# Mutating a nanobody against D-tyrosyl-tRNA(Tyr) deacylase

The target is D-tyrosyl-tRNA(Tyr) deacylase from Fluviispira.

Target sequence: MHDDDLLVRCVVQRATHAEVIIEGKSQGSFTKGLVILFGIGFQKSQPEIPETDVPVLLNKFYPTFEKLAEKLISLRIFNDNDGKMNLSVKDIKGGLYLISQFTLFADCKKGNRPSFTLSARPYLAKPLYELFFETLQKKAEENKVLSGIFAANMQVLFCNDGPVTLTIEAGVKGIL

Starting nanobody (the binder), numbered sequentially like the target: EVQLVESGGGLVQAGGSLRLSCVASGITISDNPMAWYRQPPGNERDWVATIIGSVTLYADSVKGRFTVSRDNAKNTLYLQMNSLEPEDTATYYCWDLDADIWGQGTLVTVSS

This is the structural model for those sequences.
Amino acid sequence: MHDDDLLVRCVVQRATHAEVIIEGKSQGSFTKGLVILFGIGFQKSQPEIPETDVPVLLNKFYPTFEKLAEKLISLRIFNDNDGKMNLSVKDIKGGLYLISQFTLFADCKKGNRPSFTLSARPYLAKPLYELFFETLQKKAEENKVLSGIFAANMQVLFCNDGPVTLTIEAGVKGIL
Amino acid sequence: EVQLVESGGGLVQAGGSLRLSCVASGITISDNPMAWYRQPPGNERDWVATIIGSVTLYADSVKGRFTVSRDNAKNTLYLQMNSLEPEDTATYYCWDLDADIWGQGTLVTVSS
Repeated sequence: MHDDDLLVRCVVQRATHAEVIIEGKSQGSFTKGLVILFGIGFQKSQPEIPETDVPVLLNKFYPTFEKLAEKLISLRIFNDNDGKMNLSVKDIKGGLYLISQFTLFADCKKGNRPSFTLSARPYLAKPLYELFFETLQKKAEENKVLSGIFAANMQVLFCNDGPVTLTIEAGVKGIL
Repeated sequence: EVQLVESGGGLVQAGGSLRLSCVASGITISDNPMAWYRQPPGNERDWVATIIGSVTLYADSVKGRFTVSRDNAKNTLYLQMNSLEPEDTATYYCWDLDADIWGQGTLVTVSS
């Protein structure tokens, strides 16, 4: 199994008034919370992984996805009454928007056209994205968890509140 | 002795439905990652569906038509197959990913 180089890359933004629109149709909205851009890819090169190994890969990553979901929900980046970032999205009962973003694995080193060869192919990325969405929804309990549509052309509307932007990467062995 | 035994296969007309069962003995499958695979005649085995904890995931070719579930009291994994197509013709297998144990398979034939 040559899946040890597989990475999850998240760009997490503290947001107000978030909404995703696909072909003119809203996917839902929240007034305060996190917009999470979520990509699946490889650090060095993308190996050949048989389609029949997808369930094995999902099971292998599931513990990491549980840790990542808990981290995102517990991350203390919302201001308390003293203006200090001491509150989580759970504390403020905020929303979470999970948005598939394969371009987080763009290679921009050569020329002006980005390369996306490190981004996981859809047969791998889609089920991993779906597993993470379900895991996040379960861990979030009462918080609203919304998503876009994998590989859709999406209009992502929000104000970055701060701004506050974080990058989080995770591999098979956990958060990096 | 540890076994997974599939049942519920048979001949069905296109558009029809079947429910497959995978009964475990000698192990408890509750909370285990489980999967359904199928092997069409003359072809390689393909992934169909997976259940990990309470999360269910499906291959694109069956999404919206097939549903995986489990009944922990009966130590049984199910695959409900609706809107069957001739391309769904295959031997269907269940797999306990942690125990690395496969069933013997149950044949589903979908006639046009």

All structures and binding outcomes here are computed predictions, and none has been measured in the lab.

Design 1. Per the model, Pro33Ala/Asp98Ala probably lowers affinity relative to the parent, which is the best design so far and for now the starting nanobody. In the binder's CDR1, Ala33 still rests against target Asn59, as proline did. In CDR3, Ala98 cannot make the aspartate's hydrogen bond to that same asparagine and has no lasting contact. Either mutation could be responsible, and neither is kept.

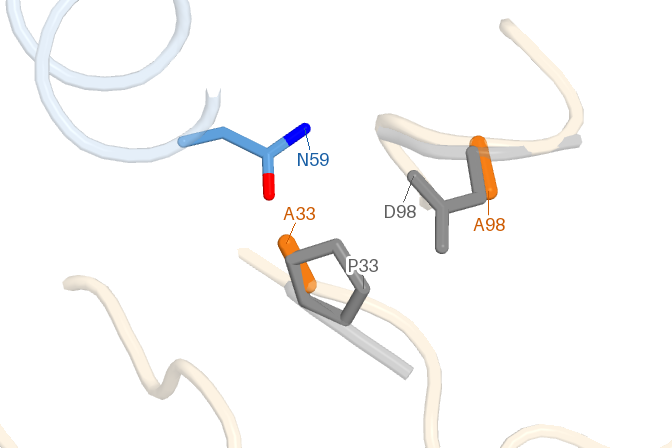
Pro33Ala/Asp98Ala beside target Asn59, with old side chains in gray, new ones in orange and target residues in blue. The close-ups each come from a single predicted structure, whose polar contacts are dashed; the text follows the consensus of the predictions, so the two can differ.

Design 2. Introduced into this binder, Leu57Met is a predicted setback for binding. The parent's Leu57, in CDR2, lies against target Leu58, Glu130 and Leu131. Methionine keeps the first two and reaches Pro127, but lets go of Leu131. A flexible, unbranched chain may fill this largely hydrophobic patch less snugly than a branched one. Leu57 stays.

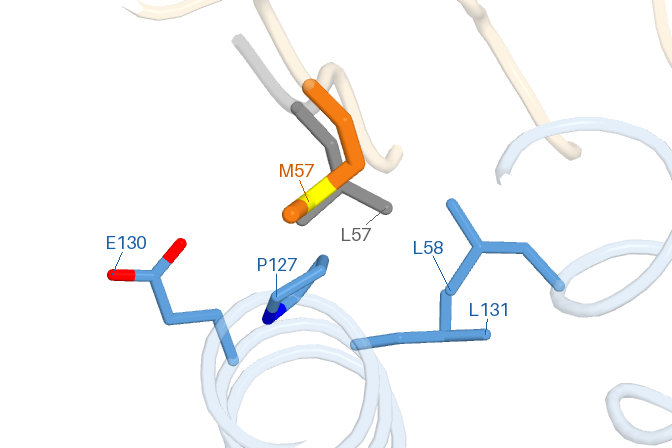
Leu57Met with target Leu58, Pro127, Glu130 and Leu131.

Design 3. For Asp98Pro, the computed verdict on binding is strongly unfavorable. The parent's Asp98 hydrogen-bonds to target Asn59, but the mutant cannot be placed reliably on the target, so there are no new contacts to compare. Proline restricts the backbone and lacks an amide hydrogen, so it may distort CDR3 beyond simply removing one bond. The mutation is dropped.

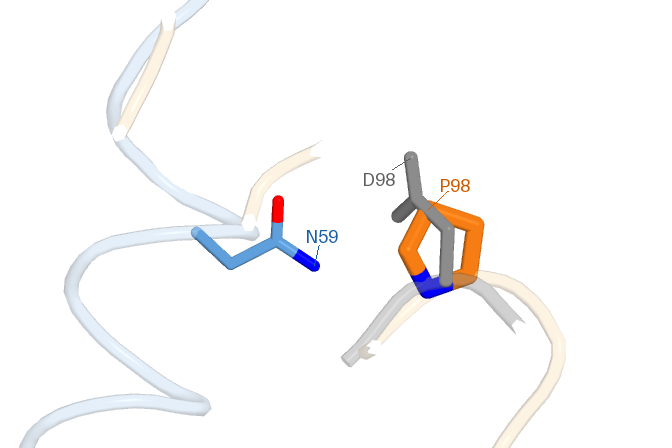
Asp98Pro near target Asn59.

Design 4. Swap in Pro33Thr/Ser54Asp and the nanobody is expected to end up a stronger binder. Thr33 retains proline's packing on target Asn59 and adds a hydrogen bond, which its hydroxyl makes possible. In CDR2, Asp54 trades serine's hydrogen bond with target Lys138 for packing, putting a negative charge near a positive one. Binder Ile52 also shifts from target Asn59 to Leu131, and binder Leu97 picks up target Val56. Both mutations make chemical sense, but their contributions cannot be separated. This design becomes the parent.

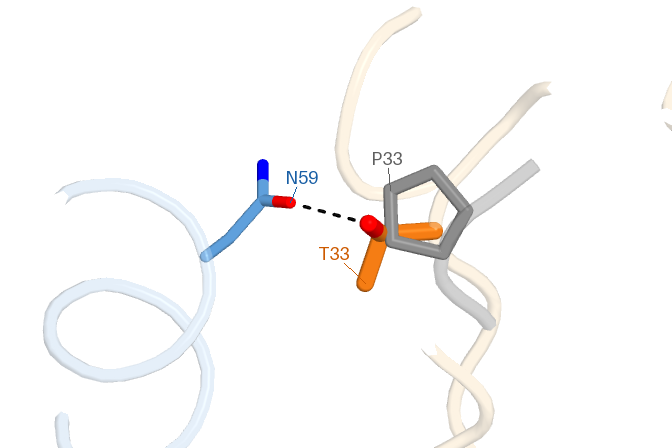
Pro33Thr beside target Asn59.

Design 5. Under Ile52Leu, modelled affinity goes down. Ile52, in CDR2, sits against a hydrophobic cluster formed by target Leu58, Tyr62 and Leu131. Leucine holds the first two but exchanges Leu131 for the polar Asn59. The two side chains are isomers, so the difference probably lies in shape: isoleucine branches at the beta carbon, next to the backbone, and leucine one carbon further out. Ile52 stays.

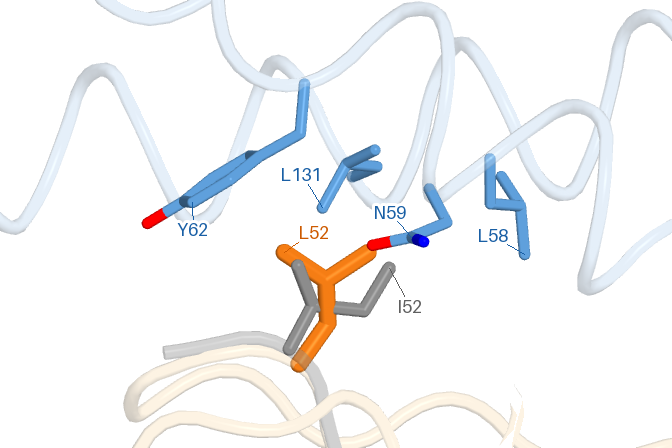
Ile52Leu with target Leu58, Asn59, Tyr62 and Leu131.

Design 6. Leu97Thr gives a much worse binder in the prediction. The parent's Leu97, in CDR3, covers target Pro55 and Val56, whereas threonine only grazes Pro55 and Asn59. Proline and valine offer a nonpolar surface, and a short side chain carrying a hydroxyl is likely a poor cover for it. The parent is unchanged.

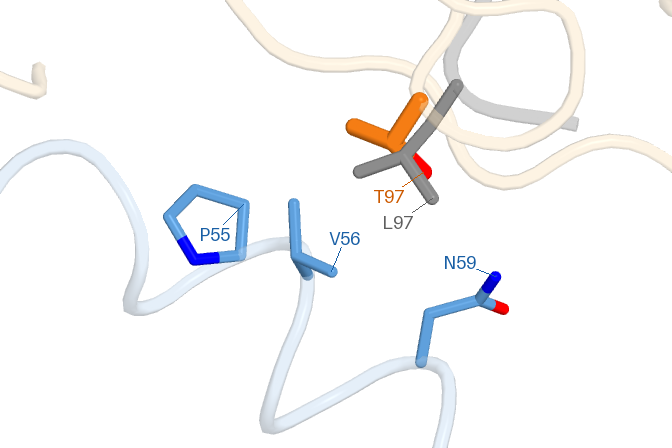
Leu97Thr with target Pro55, Val56 and Asn59.

Design 7. According to the model, Thr33Ala/Ile52Arg probably cuts affinity sharply. No trustworthy complex emerges, so any explanation rests on the parent's contacts. Alanine cannot make Thr33's hydrogen bond to target Asn59, and arginine brings a long, charged chain to the place where Ile52 meets target Leu58, Tyr62 and Leu131. The arginine looks the more disruptive, but the pair does not establish that. Both are discarded.

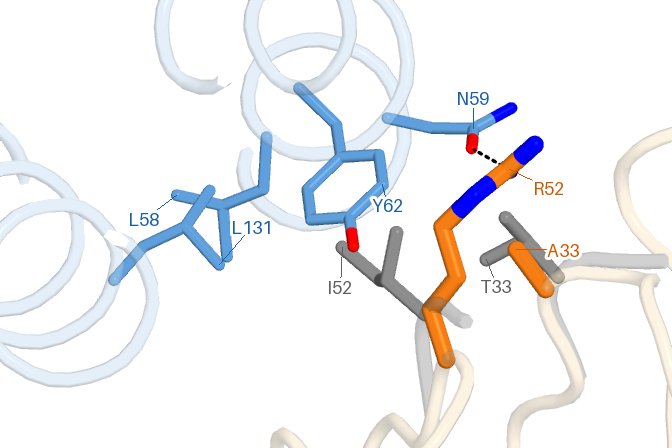
Thr33Ala/Ile52Arg with target Leu58, Asn59, Tyr62 and Leu131.

Design 8. Introduced on its own, Asp98Ala is predicted to be a roughly neutral change for binding. The hydrogen bond to target Asn59 disappears and Ala98 finds no regular partner, while target Pro55 gains contact with binder Ala35 and loses it with Leu97. The bond therefore seems dispensable, which supports a backbone explanation for Asp98Pro. It also casts suspicion on Pro33Ala in design 1, although that design had a different parent. With no gain, Asp98 stays.

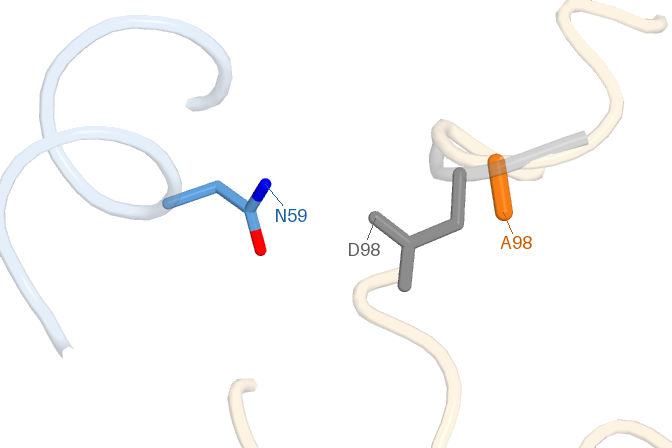
Asp98Ala near target Asn59.

Design 9. For Val55Ile, the predicted effect on binding is favorable. The parent's Val55, in CDR2, touches target Leu131, Glu134 and Lys138. Isoleucine keeps all three and extends to Tyr62 and Thr135. It preserves valine's beta branch while adding one carbon, which plausibly fills spare room between the target's helices. This design becomes the parent.

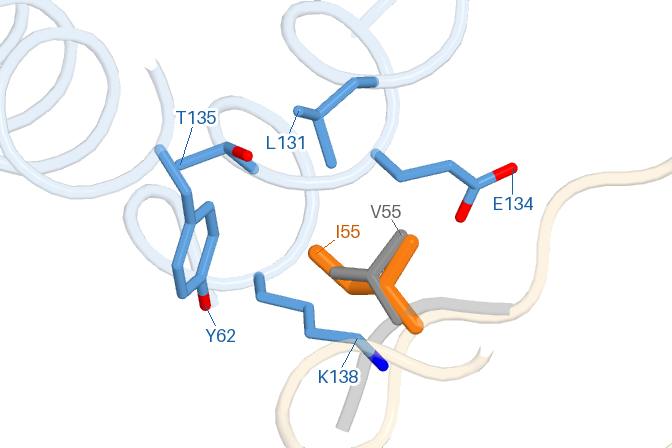
Val55Ile with target Tyr62, Leu131, Glu134, Thr135 and Lys138.

Design 10. Swap in Ile52Tyr and the model expects a far weaker binder. Locally, tyrosine looks productive: it keeps isoleucine's contacts with target Leu58, Tyr62 and Leu131, adds Asn59, and makes hydrogen bonds involving Tyr62 and the backbone of Pro55. Elsewhere, however, binder Tyr37, Trp47 and Leu57 lose their packing on target Pro55, Val54 and Leu58, respectively. The ring may be wedging the surfaces apart, which is why a mutation's neighbors deserve as much attention as its own contacts. Ile52 stays.

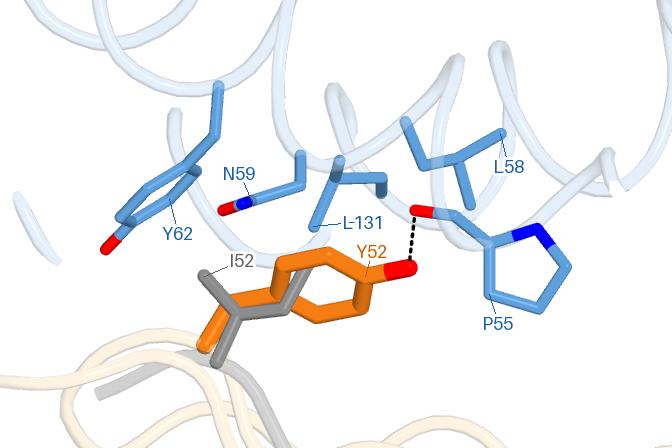
Ile52Tyr with target Pro55, Leu58, Asn59, Tyr62 and Leu131.

Design 11. Under Leu57Ile, computed affinity goes up. Isoleucine retains leucine's contacts with target Leu58, Glu130 and Leu131 and adds Pro127. Methionine also reached Pro127, but gave up Leu131, so covering both may be what matters. Binder Ala35 and Thr50 now settle onto target Pro55 and Leu58, respectively, and the hydrogen bond from binder Asp98 to target Asn59 lapses, again suggesting that it is optional. This design becomes the parent.

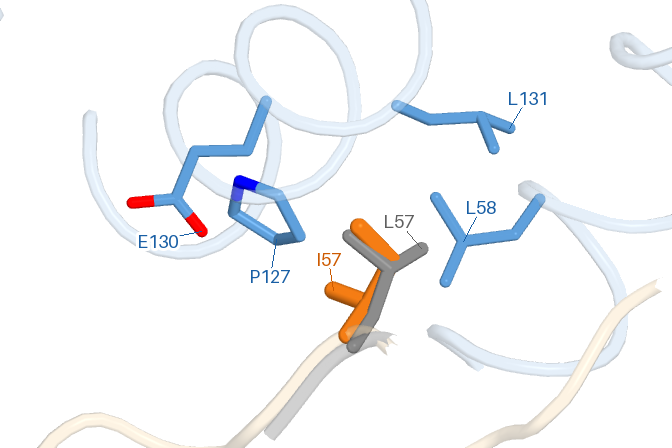
Leu57Ile with target Leu58, Pro127, Glu130 and Leu131.

Design 12. Thr33Ser/Ala35Leu makes for a worse binder in the model. Serine keeps threonine's hydrogen bond to target Asn59 but loses the packing, while Leu35, also in CDR1, touches target Pro55 just as alanine did. Binder Thr50 and Leu97 lose target Leu58 and Val56, respectively, though binder Trp47, Ile55 and Asp98 gain contacts. The missing methyl at 33 or crowding at 35 could be the cause, and these mixed changes do not settle which. Neither is kept.

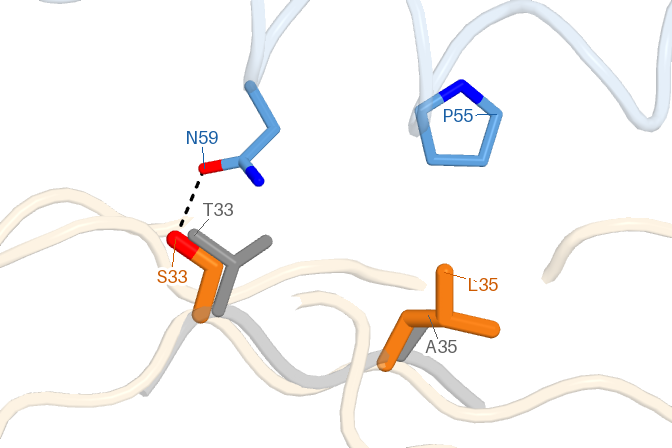
Thr33Ser/Ala35Leu with target Pro55 and Asn59.

Design 13. Per the model, Ile52Gly/Leu97Phe probably lowers affinity a great deal, and the way the mutant would dock is left uncertain. Glycine removes the side chain that covers target Leu58, Tyr62 and Leu131. Phenylalanine puts a rigid ring where leucine fits against target Pro55, Val56 and Asn59. A cavity at one site or a clash at the other could explain the result, so phenylalanine cannot be judged by itself. The parent stands.

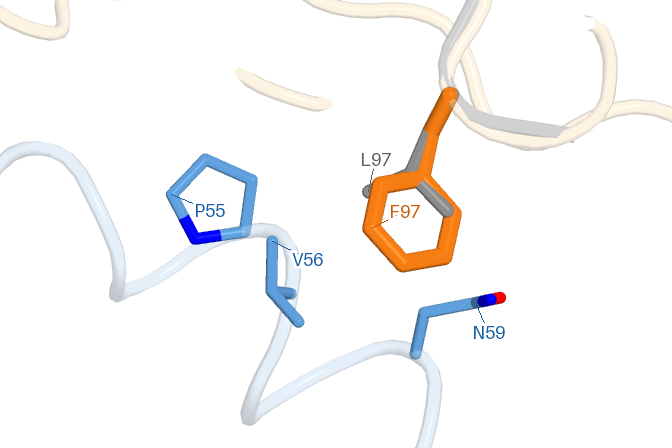
Leu97Phe, with the mutant laid onto the parent's pose, beside target Pro55, Val56 and Asn59.

Design 14. Introduced together, Thr33Leu/Ile55Leu is a major setback for predicted binding, with no dependable placement on the target. Leu33 is bulkier than threonine and cannot repeat its hydrogen bond to target Asn59. Leu55 moves the branch point of a side chain that nestles among target Tyr62, Leu131, Glu134 and Lys138. Both mutations remove a beta branch, but whether one or both do the damage is unknown. Neither is carried forward.

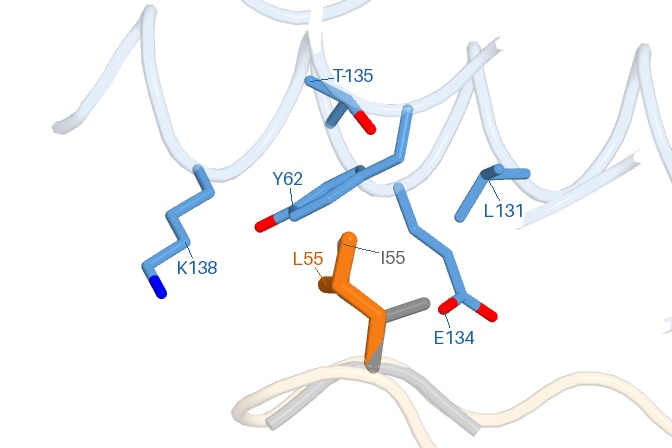
Ile55Leu with target Tyr62, Leu131, Glu134, Thr135 and Lys138.

Design 15. For Thr33Val/Asp100Asn, the computed verdict on binding is about neutral. Valine has nearly threonine's shape and still packs on target Asn59, without the hydrogen bond. Binder position 100, in CDR3, has no persistent target contact before or after, and binder Trp47 gains target Pro127. Unless the two mutations offset each other, compact packing at 33 seems to matter more than the hydroxyl. The parent is retained.

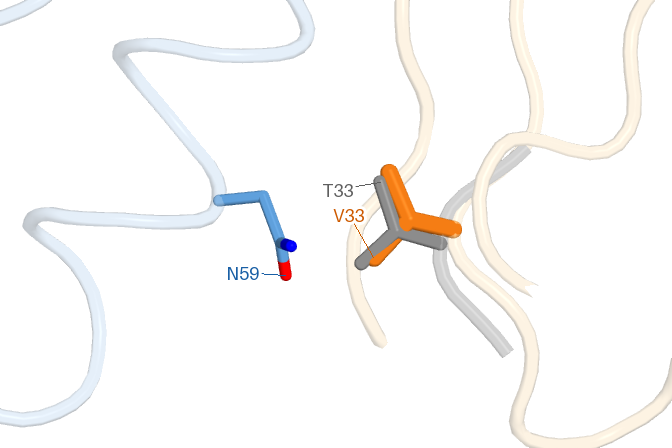
Thr33Val beside target Asn59.

Design 16. Swap in Leu97Val and the nanobody is expected to bind much like the parent. Valine meets the same target residues as leucine, namely Pro55, Val56 and Asn59, and binder Asp98 regains its hydrogen bond to Asn59. Valine and threonine are similar in size, so the large loss in design 6, on an earlier parent, probably reflects polarity more than length. Leu97 stays.

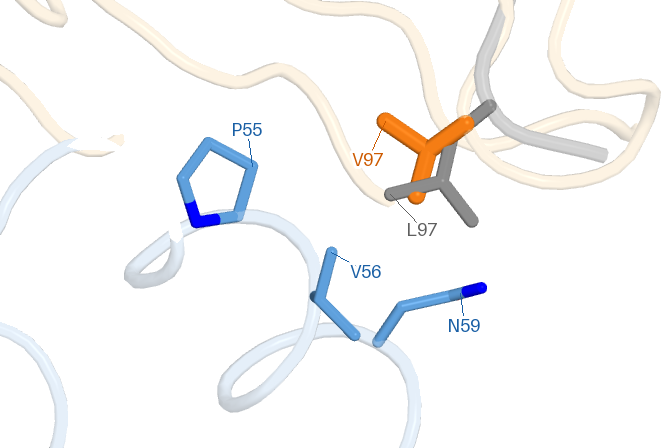
Leu97Val with target Pro55, Val56 and Asn59.

Design 17. Under Ile52Trp, predicted affinity falls steeply. Tryptophan keeps isoleucine's contacts with target Leu58, Tyr62 and Leu131, and adds packing and a hydrogen bond with Asn59. Although binder Trp47 gains target Leu58, binder Ala35, Thr50 and Ile55 lose target Pro55, Leu58 and Tyr62, respectively. As with tyrosine, a large ring appears to make its own contacts at its neighbors' expense. The mutation is dropped.

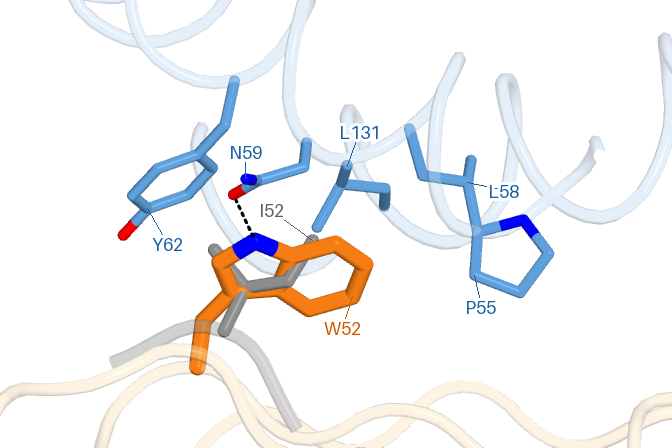
Ile52Trp with target Pro55, Leu58, Asn59, Tyr62 and Leu131.

The best overall is design 11, which carries Pro33Thr/Ser54Asp/Val55Ile/Leu57Ile. It has a confidently modelled interface and is predicted to bind far better than the starting nanobody.

Final sequence: EVQLVESGGGLVQAGGSLRLSCVASGITISDNTMAWYRQPPGNERDWVATIIGDITIYADSVKGRFTVSRDNAKNTLYLQMNSLEPEDTATYYCWDLDADIWGQGTLVTVSS

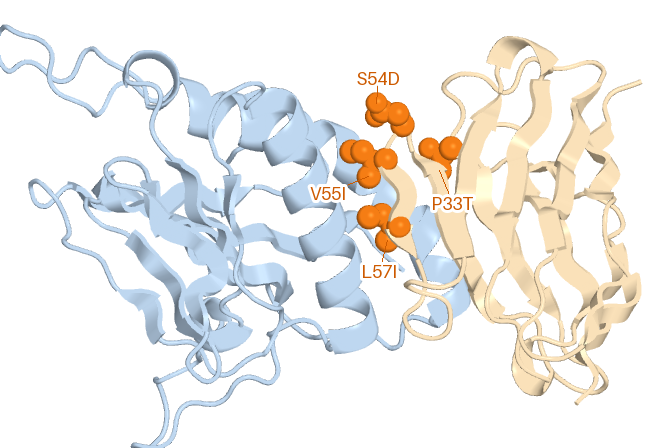
The final complex, with the target in pale blue, the binder in pale orange and the side chains that differ from the start as orange spheres.

On this helical face of the target, the predictions favor closely fitted aliphatic side chains. The clearest preference is for isoleucine at binder positions 52, 55 and 57. All three meet target Leu131, and together they cover Leu58, Tyr62 and Pro127. Binder position 97 favors a nonpolar residue, leucine or valine, over target Pro55 and Val56. Position 33 appears to suit compact, beta-branched threonine or valine against target Asn59. Binder Asp54 forms a salt bridge with target Lys138 in the final model, though its benefit is seen only together with Thr33.

Other contacts come from binder residues that are never mutated here, so their preferences are untested. Tyr37, Trp47, Thr50 and Trp95 pack around the target stretch from Thr52 to Leu58, while binder Asp60 and Lys63 form salt bridges with target Lys126 and Glu130.

The predictions argue against aromatic rings or even leucine at binder position 52, methionine at 57, polar threonine at 97 and proline at 98. Hydrogen bonds to target Asn59 seem comparatively expendable, and the models give no reason to add one at the cost of the surrounding hydrophobic fit.